Interviewer: The target is the ribonuclease P protein component from Chloroflexota.

Its sequence is: MEKKFRLRKSKDFLQFRSGRKTYSDQLLRILFRFNCTSFSRVGFSVGKNVGNAVTRNRIKRRLREIVVLSDLLSSFQGDLIIIAKPNSGKSSFDDIRNSLISLVKRI

The starting nanobody, numbered sequentially along its chain, is: QVQLQESGGGLVQAGGSLRLSCAASGSEFSINAMGWYRQAPGKQRELVAVIINGKPYYADSVKGRFTISRDNAKNTVYLQMDSLRPEDTAVYYCNAVQFGGEILAYWGQGTQVTVSS

This is the structural model for those sequences.
């Protein structure tokens, strides 16, 4: 399933490191760059330092919901990576939402 | 690649109704969320309504007046707009979102809704 995606993901991450904007706070870091496509892409990085598999899946699900329900998709056009910091594993939904909205506004 | 085709916009008097439709095509895999945004002149594009996993969500400004629905077999989302007001005048954009290793968000070209007083 993922060998083709893994190769593309490596290339995508290399491109993303160049010419990008980075913002962070205590809960999240975001990486953003404009892209040439007609659609936006949003990726998530929720590492083991955030918690166990249950916690990581919960955080990823919350971030997806925030992206769809909080007007964020209309706030940018391009590629966005959302990186969860360890503190996000113990934070409330509202704290995570407010963090993400605040960071995306800086784009 | 998902393509979105909106229809149903137009001119209507205040208090009237319109029904918007948006059909998605071009992909075999599931579309996880479909919805509507709008942009009035001089304003930012804002969320109007979205259906995700069968559950509708509405902006406060349209709750009780607009109804979103989806036919999953046809990958088509509808927006029934009742009790229209002049402030509902905007270009309405269909939005489709696919979940995977990343979110992919697609936009339609928009359909104009004009509500005359």
């Amino acid at each position: 399933m993922e060998k083709k995606f893994r190769l593309r993901k490596s290339k995508d991450f290399l491109q993303f490191r160049s010419g990008r904007k980075t913002y962070s706070d205590q809960l999240l870091r975001i990486l953003f760059r404009f892209n040439c496509t007609s659609f936006s892409r949003v990726g998530f990085s929720v590492g083991k330092n955030v918690g166990n598999a249950v916690t990581r899946n919960r955080i990823k699900r919350r971030l997806r919901e925030i992206v769809v329900l909080s007007d964020l998709l209309s706030s940018f056009q391009g590629d966005l990576i959302i990186i969860a910091k360890p503190n996000s594993g113990k934070s409330s939904f509202d704290d995570i939402r407010n963090s993400l909205i605040s960071l995306v506004k800086r784009i | 690649q998902v393509q979105l085709q909106e229809s149903g916009g137009g001119l209507v008097q205040a208090g009237g109704s319109l029904r918007l439709s948006c059909a998605a095509s071009g992909s075999e895999f599931s579309i996880n969320a479909m919805g509507w945004y709008r942009q009035a002149p001089g304003k930012q594009r804002e969320l109007v309504a979205v259906i995700i996993n069968g559950k509708p969500y509405y902006a406060d400004s349209v709750k009780g007046r607009f109804t979103i629905s989806r036919d999953n077999a046809k990958n088509t989302v509808y927006l029934q707009m009742d009790s229209l007001r002049p402030e509902d005048t905007a270009v309405y954009y269909c939005n489709a979102v696919q979940f995977g290793g990343e979110i992919l968000a697609y936009w339609g070209q928009g359909t104009q809704v004009t509500v005359s007083s």

Designer: All the structures and binding outcomes we discuss are computed predictions rather than measurements.

Interviewer: The first step is A105N, in the binder's CDR3. What happens?

Designer: Predicted affinity decreases sharply. A105 makes a backbone-to-backbone hydrogen bond with target S40 and rests against target L73. With asparagine there is no reliably modelled complex, so I can only infer that a larger, polar side chain fits poorly beside that leucine. The starting design remains our reference, the best so far, on which each step builds.

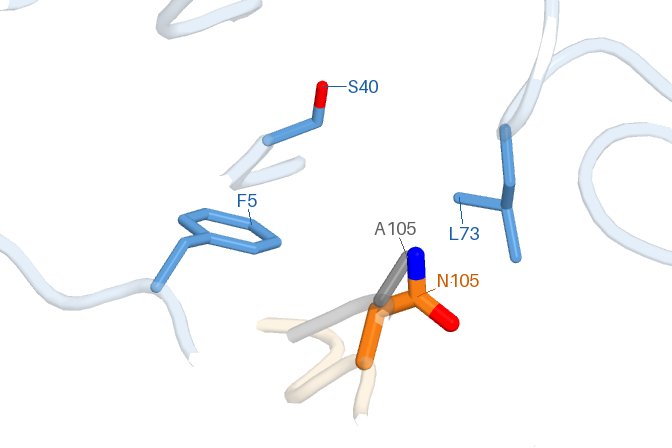
A105N near target F5, S40 and L73, with the old side chain gray, the new one orange and target residues blue. Only one of the repeated predictions is pictured each time, with dashes for its possible hydrogen bonds; the text follows the consensus of the predictions, so the two can differ.

Interviewer: What about L104Y+A105Y+Y106I, in the same loop?

Designer: Predicted affinity is far lower, so the reference stands. Originally, L104 lies against target F39 and R41, A105 meets target S40 and L73, and Y106 also touches F39. The variant cannot be placed with confidence. Crowding at position 105 would fit the asparagine result too, but any of these edits could contribute.

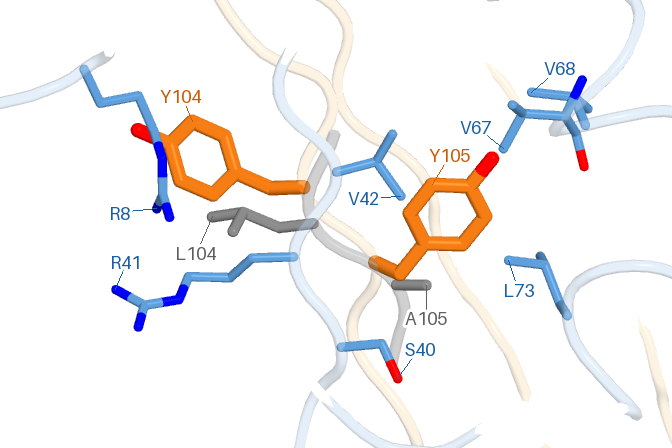
A105Y and L104Y with target residues including S40, R41, V42 and L73.

Interviewer: How does I52Y, in CDR2, fare?

Designer: It is predicted to improve binding greatly, and it enters the reference. Isoleucine has no lasting contact here, whereas tyrosine reaches E65, V68 and L69 on a target helix. The longer, aromatic side chain probably covers nonpolar surface that isoleucine cannot reach. Meanwhile, the binder's framework residue L47 trades its contact with target L69 for one with D71.

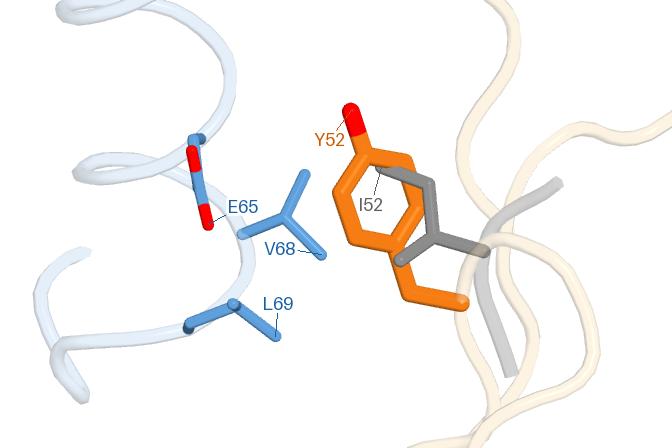
I52Y beside target E65, V68 and L69.

Interviewer: Next comes Y57F+G101E+E102F, spanning CDR2 and CDR3. What is the result?

Designer: Predicted affinity increases, and all three edits are carried forward. Position 57 loses its hydroxyl but stays against target L69. E101 touches target K9, where glycine had no steady partner. E102 lay against target R41, while F102 meets target K9, S10, F13, V42 and G43. A glutamate near a lysine and a ring covering more surface are both plausible benefits, but this step cannot assign the credit.

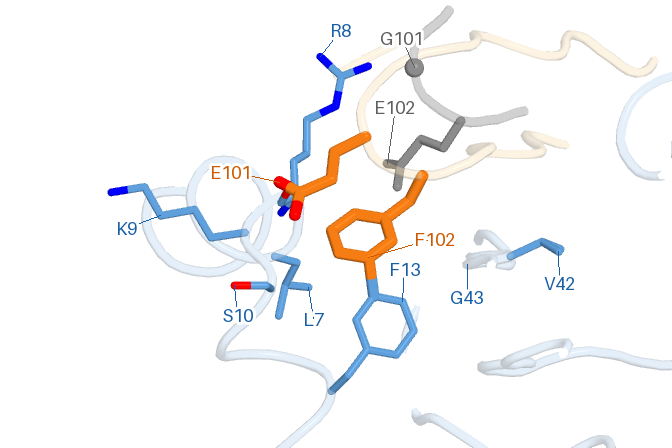
G101E and E102F with target K9, S10, F13, V42 and G43.

Interviewer: What does Y52G do in CDR2?

Designer: It is expected to reduce affinity severely, so tyrosine stays. Glycine has no side chain to cover target V68 and L69, and those contacts vanish, as does the packing of binder L47 against target D71. Glycine may also loosen the loop, though the missing ring is the simpler explanation.

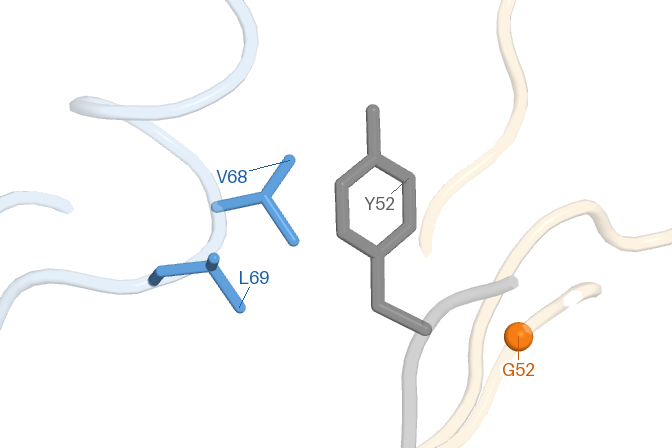
Y52G beside target V68 and L69.

Interviewer: And Y106G, at the end of CDR3?

Designer: Predicted affinity is lower, and the edit is dropped. The tyrosine leans on F39 in a target loop, while glycine only grazes target S38 and F39. Binder F102 also changes partners, losing target K9, F13 and G43 and gaining R41. I infer that contact between the aromatic residues helps hold this end of CDR3 in place.

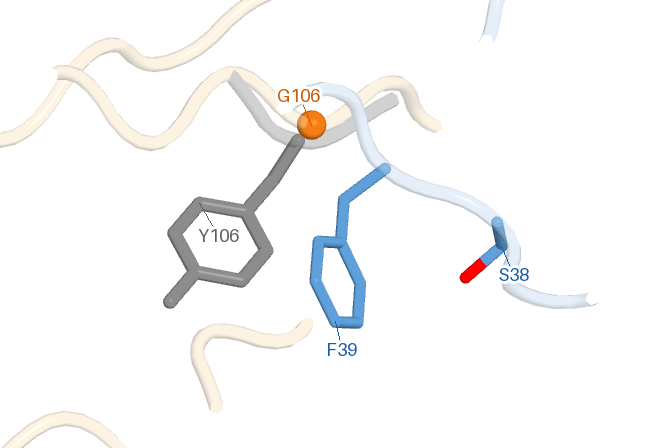
Y106G next to target S38 and F39.

Interviewer: Y52I puts the starting residue back into CDR2. How does that compare?

Designer: Predicted affinity decreases steeply, so the reference keeps Y52. Isoleucine again makes no stable contact, giving up target V68 and L69. Elsewhere in the binder, L47 shifts from target D71 back to L69, W107 gains target S74, and F102 loses target K9. The tyrosine appears just as valuable with the edits at 57, 101 and 102 present.

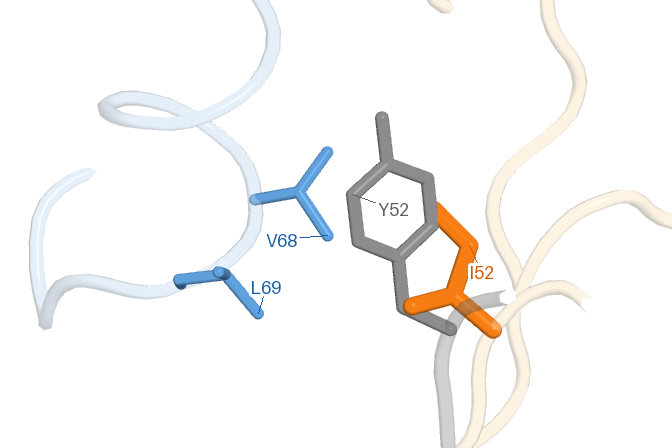
Y52I with target V68 and L69.

Interviewer: What is the prediction for V50F, also in CDR2?

Designer: It is predicted to impair binding badly and is not kept. Valine only brushes target V68 and L69, and phenylalanine does make fuller contact with L69. However, the binder's framework loses backbone hydrogen bonds, from R45 to target S74 and from L47 to target D71. F102 also loses target K9, although W107 gains contact with S74. The ring may act as a wedge, improving one local contact while displacing the framework.

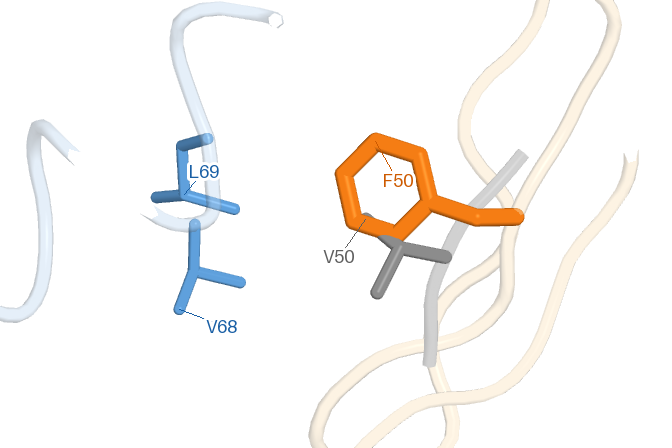
V50F near target V68 and L69.

Interviewer: How about Y52L+E101F+L104I, across CDR2 and CDR3?

Designer: Predicted affinity is much lower, leaving the reference as it is. L52 still reaches target E65, V68 and L69. Position 101 exchanges target K9 for M1, and I104 keeps target F39 but loses R41. Binder L47 moves from target D71 to L69, and W107 picks up target S74. Leucine may cover the helix less well than a flat ring, but these contacts do not reveal which edit is responsible.

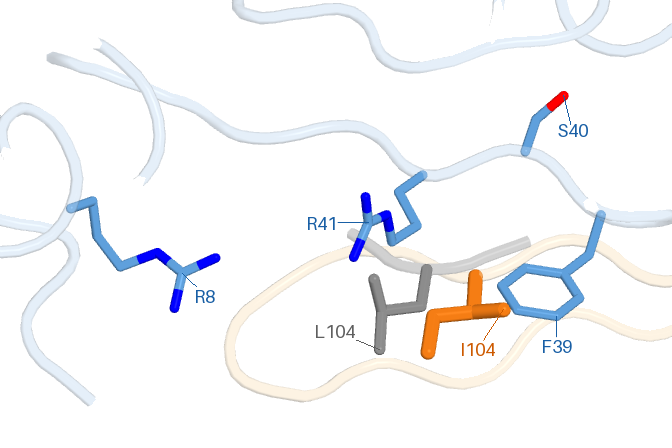
L104I with target R8, F39, S40 and R41.

Interviewer: What comes of E101Q+I103W+L104E, all in CDR3?

Designer: The combination is expected to reduce affinity greatly and is set aside. In the reference, I103 forms a backbone hydrogen bond with target V42 and nestles among V42, F44, R64 and V67. E101 touches target K9, and L104 touches target F39 and R41. No trustworthy arrangement emerges for the variant. Tryptophan may be too bulky, or glutamate may sit poorly against F39, but neither explanation is isolated.

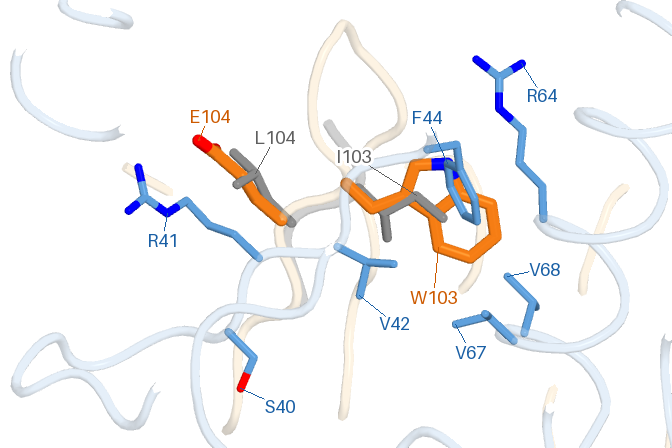
I103W and L104E with target residues including R41, V42, F44, R64 and V67.

Interviewer: Over in CDR1, what does F29L do?

Designer: Predicted affinity is essentially unchanged. Neither phenylalanine nor leucine makes a persistent contact with the target, so the swap has little apparent bearing on the interface. The reference retains F29.

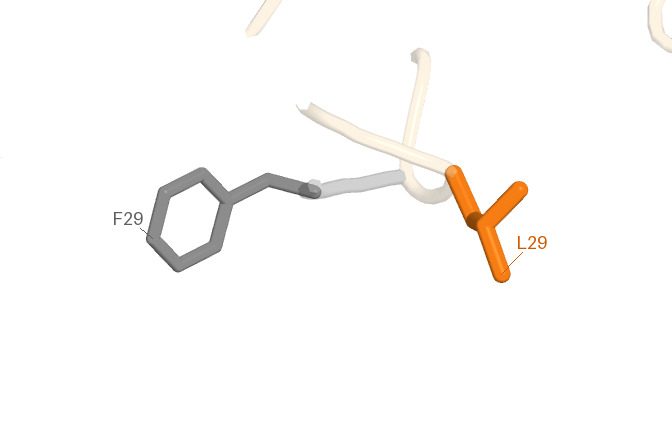
F29L, with the old binder laid onto the new pose and no target residue near enough to draw.

Interviewer: Back in CDR3, how does I103Y fare?

Designer: Predicted affinity decreases, so this edit is not adopted. Tyrosine preserves the backbone bond to target V42 and still touches target F44 and R64, but it gives up packing against V42 and V67 and meets V68 instead. Binder F99 loses target R64, while W107 gains target S74. The rigid ring seems to fit less well in this largely nonpolar site between the target's strand and helix.

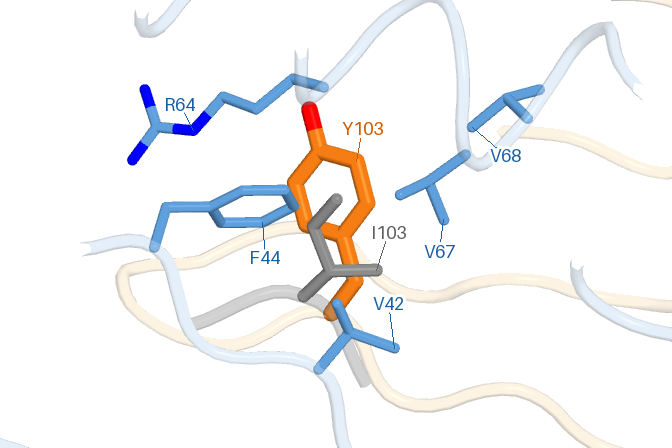
I103Y among target V42, F44, R64, V67 and V68.

Interviewer: And I103L at the same position?

Designer: Predicted affinity is higher, and L103 joins the reference. Leucine keeps the backbone bond to target V42 and the nonpolar contacts with V42, F44 and V67. It no longer touches target R64, and binder F102 loses target F13, so the contacts alone do not explain the gain. Leucine is the same size as isoleucine but branches farther from the backbone, which may let it settle more comfortably.

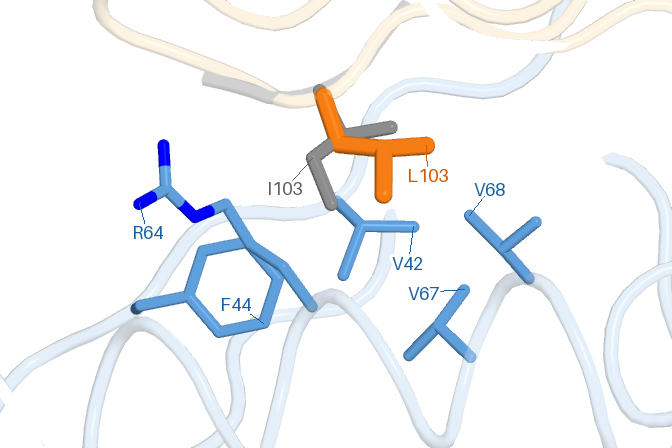
I103L with target V42, F44, R64, V67 and V68.

Interviewer: One residue along, what happens with L104V?

Designer: There is no appreciable change in predicted affinity, and L104 stays. Valine touches target F39 and R41 just as leucine does, suggesting that a smaller nonpolar side chain suffices. Binder F102 loses its contacts with target V42 and G43 at no evident cost.

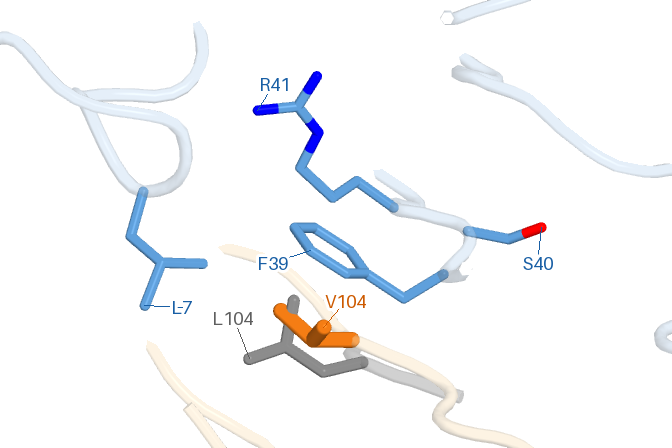
L104V beside target L7, F39, S40 and R41.

Interviewer: What about F102I, also in CDR3?

Designer: Predicted affinity stays about level, so the reference is unchanged. Phenylalanine lies against V42 and G43 on the target's strand, and isoleucine meets R41 and G43 instead. An aromatic ring does not appear necessary here.

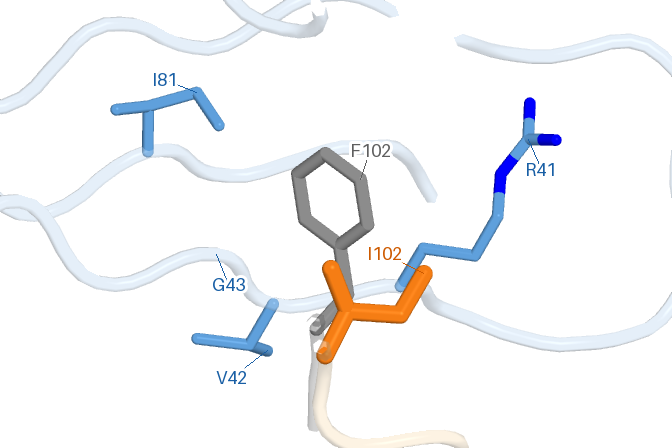
F102I near target R41, V42, G43 and I81.

Interviewer: And a polar side chain there, with F102N?

Designer: Again, predicted affinity is about the same, and F102 remains. Asparagine keeps the contact with target V42 and loses G43. Since aromatic, aliphatic and polar residues all serve, the earlier gain from Y57F+G101E+E102F is hard to attribute to this ring. Removing the glutamate at 102 might have mattered, but that is not tested alone.

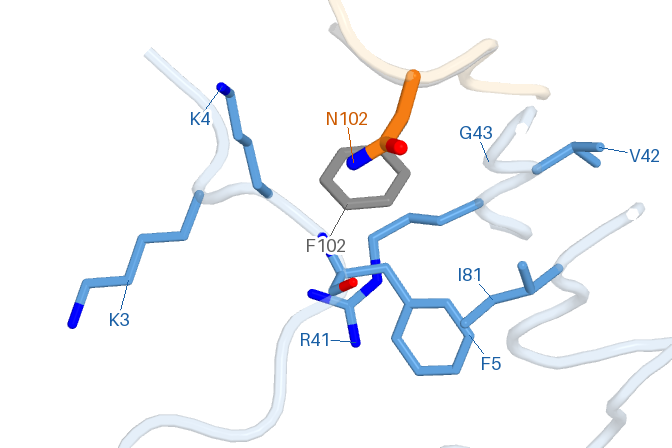
F102N with target residues including F5, R41, V42 and G43.

Interviewer: E101G restores a starting residue in CDR3. What follows?

Designer: Predicted affinity holds steady, and the reference keeps E101. By now the glutamate only skims target F5 and K9, and glycine makes no regular contact. Any attraction to the lysine seems to add little, as is common for charges exposed to water.

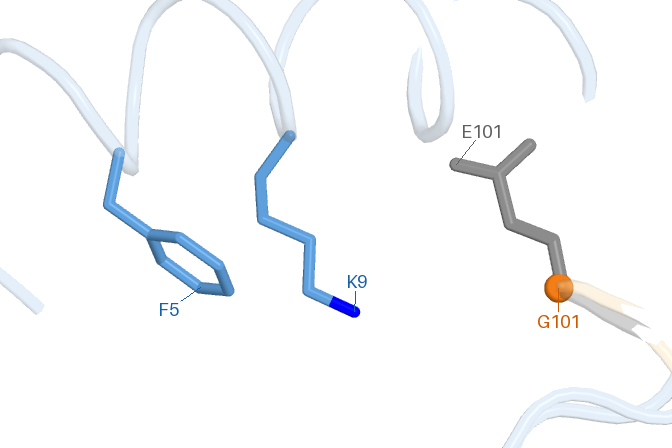
E101G near target F5 and K9.

Interviewer: How does L103E, in the same loop, compare?

Designer: It is predicted to impair binding severely, so leucine stays. Glutamate retains the backbone bond to target V42, touches target F44 and R64, and forms a salt bridge with R64. Binder G100 also gains a backbone hydrogen bond to that arginine. Yet the packing against target V42 and V67 is gone. The new polar interactions probably cannot repay that loss and the cost of stripping water from a charge in a nonpolar site.

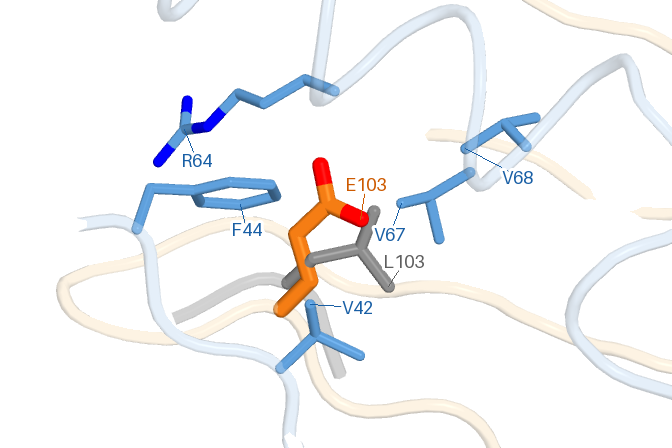
L103E among target V42, F44, R64, V67 and V68.

Interviewer: Which design is best overall?

Designer: The one carrying I52Y+Y57F+G101E+E102F+I103L. Its predicted affinity is far higher than that of the starting design, and its interface is modelled with confidence.

Its sequence is: QVQLQESGGGLVQAGGSLRLSCAASGSEFSINAMGWYRQAPGKQRELVAVIYNGKPFYADSVKGRFTISRDNAKNTVYLQMDSLRPEDTAVYYCNAVQFGEFLLAYWGQGTQVTVSS

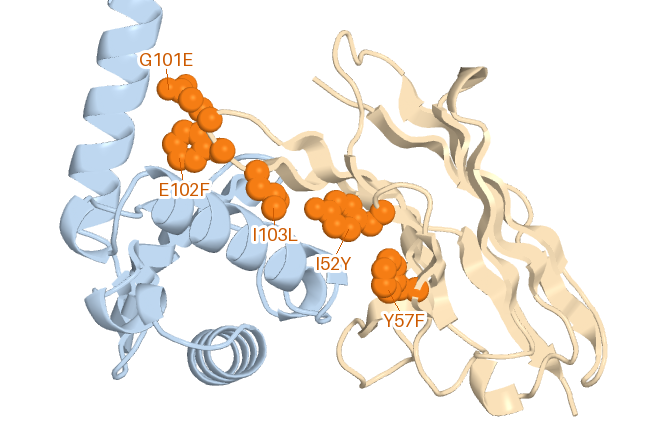
The whole final complex, with the target pale blue, the binder pale orange and the side chains that differ from the start as orange spheres.

Interviewer: So what does this target want from a binder?

Designer: The predictions favor a CDR3 that pairs its backbone with the target's strand, through binder 103 to target V42 and binder 105 to target S40. Position 103 does best with a medium-sized aliphatic side chain, leucine ahead of isoleucine, while tyrosine and especially glutamate lower predicted affinity. Alanine is the best of the residues tried at 105. Around target F39, the predictions favor tyrosine over glycine at 106 and accept leucine or valine at 104.

On the target's helix, they strongly favor binder Y52 covering V68 and L69, with binder F57 and F99 on the same patch. They argue against glycine or isoleucine at 52, and against a bulky ring at 50, which appears to disturb the framework's hydrogen bonds to target D71 and S74. Binder positions 29, 101 and 102 tolerate the single edits tried. Overall, the predictions favor well-fitted nonpolar contact with the backbone hydrogen bonds intact, over an extra contact or salt bridge gained at their expense.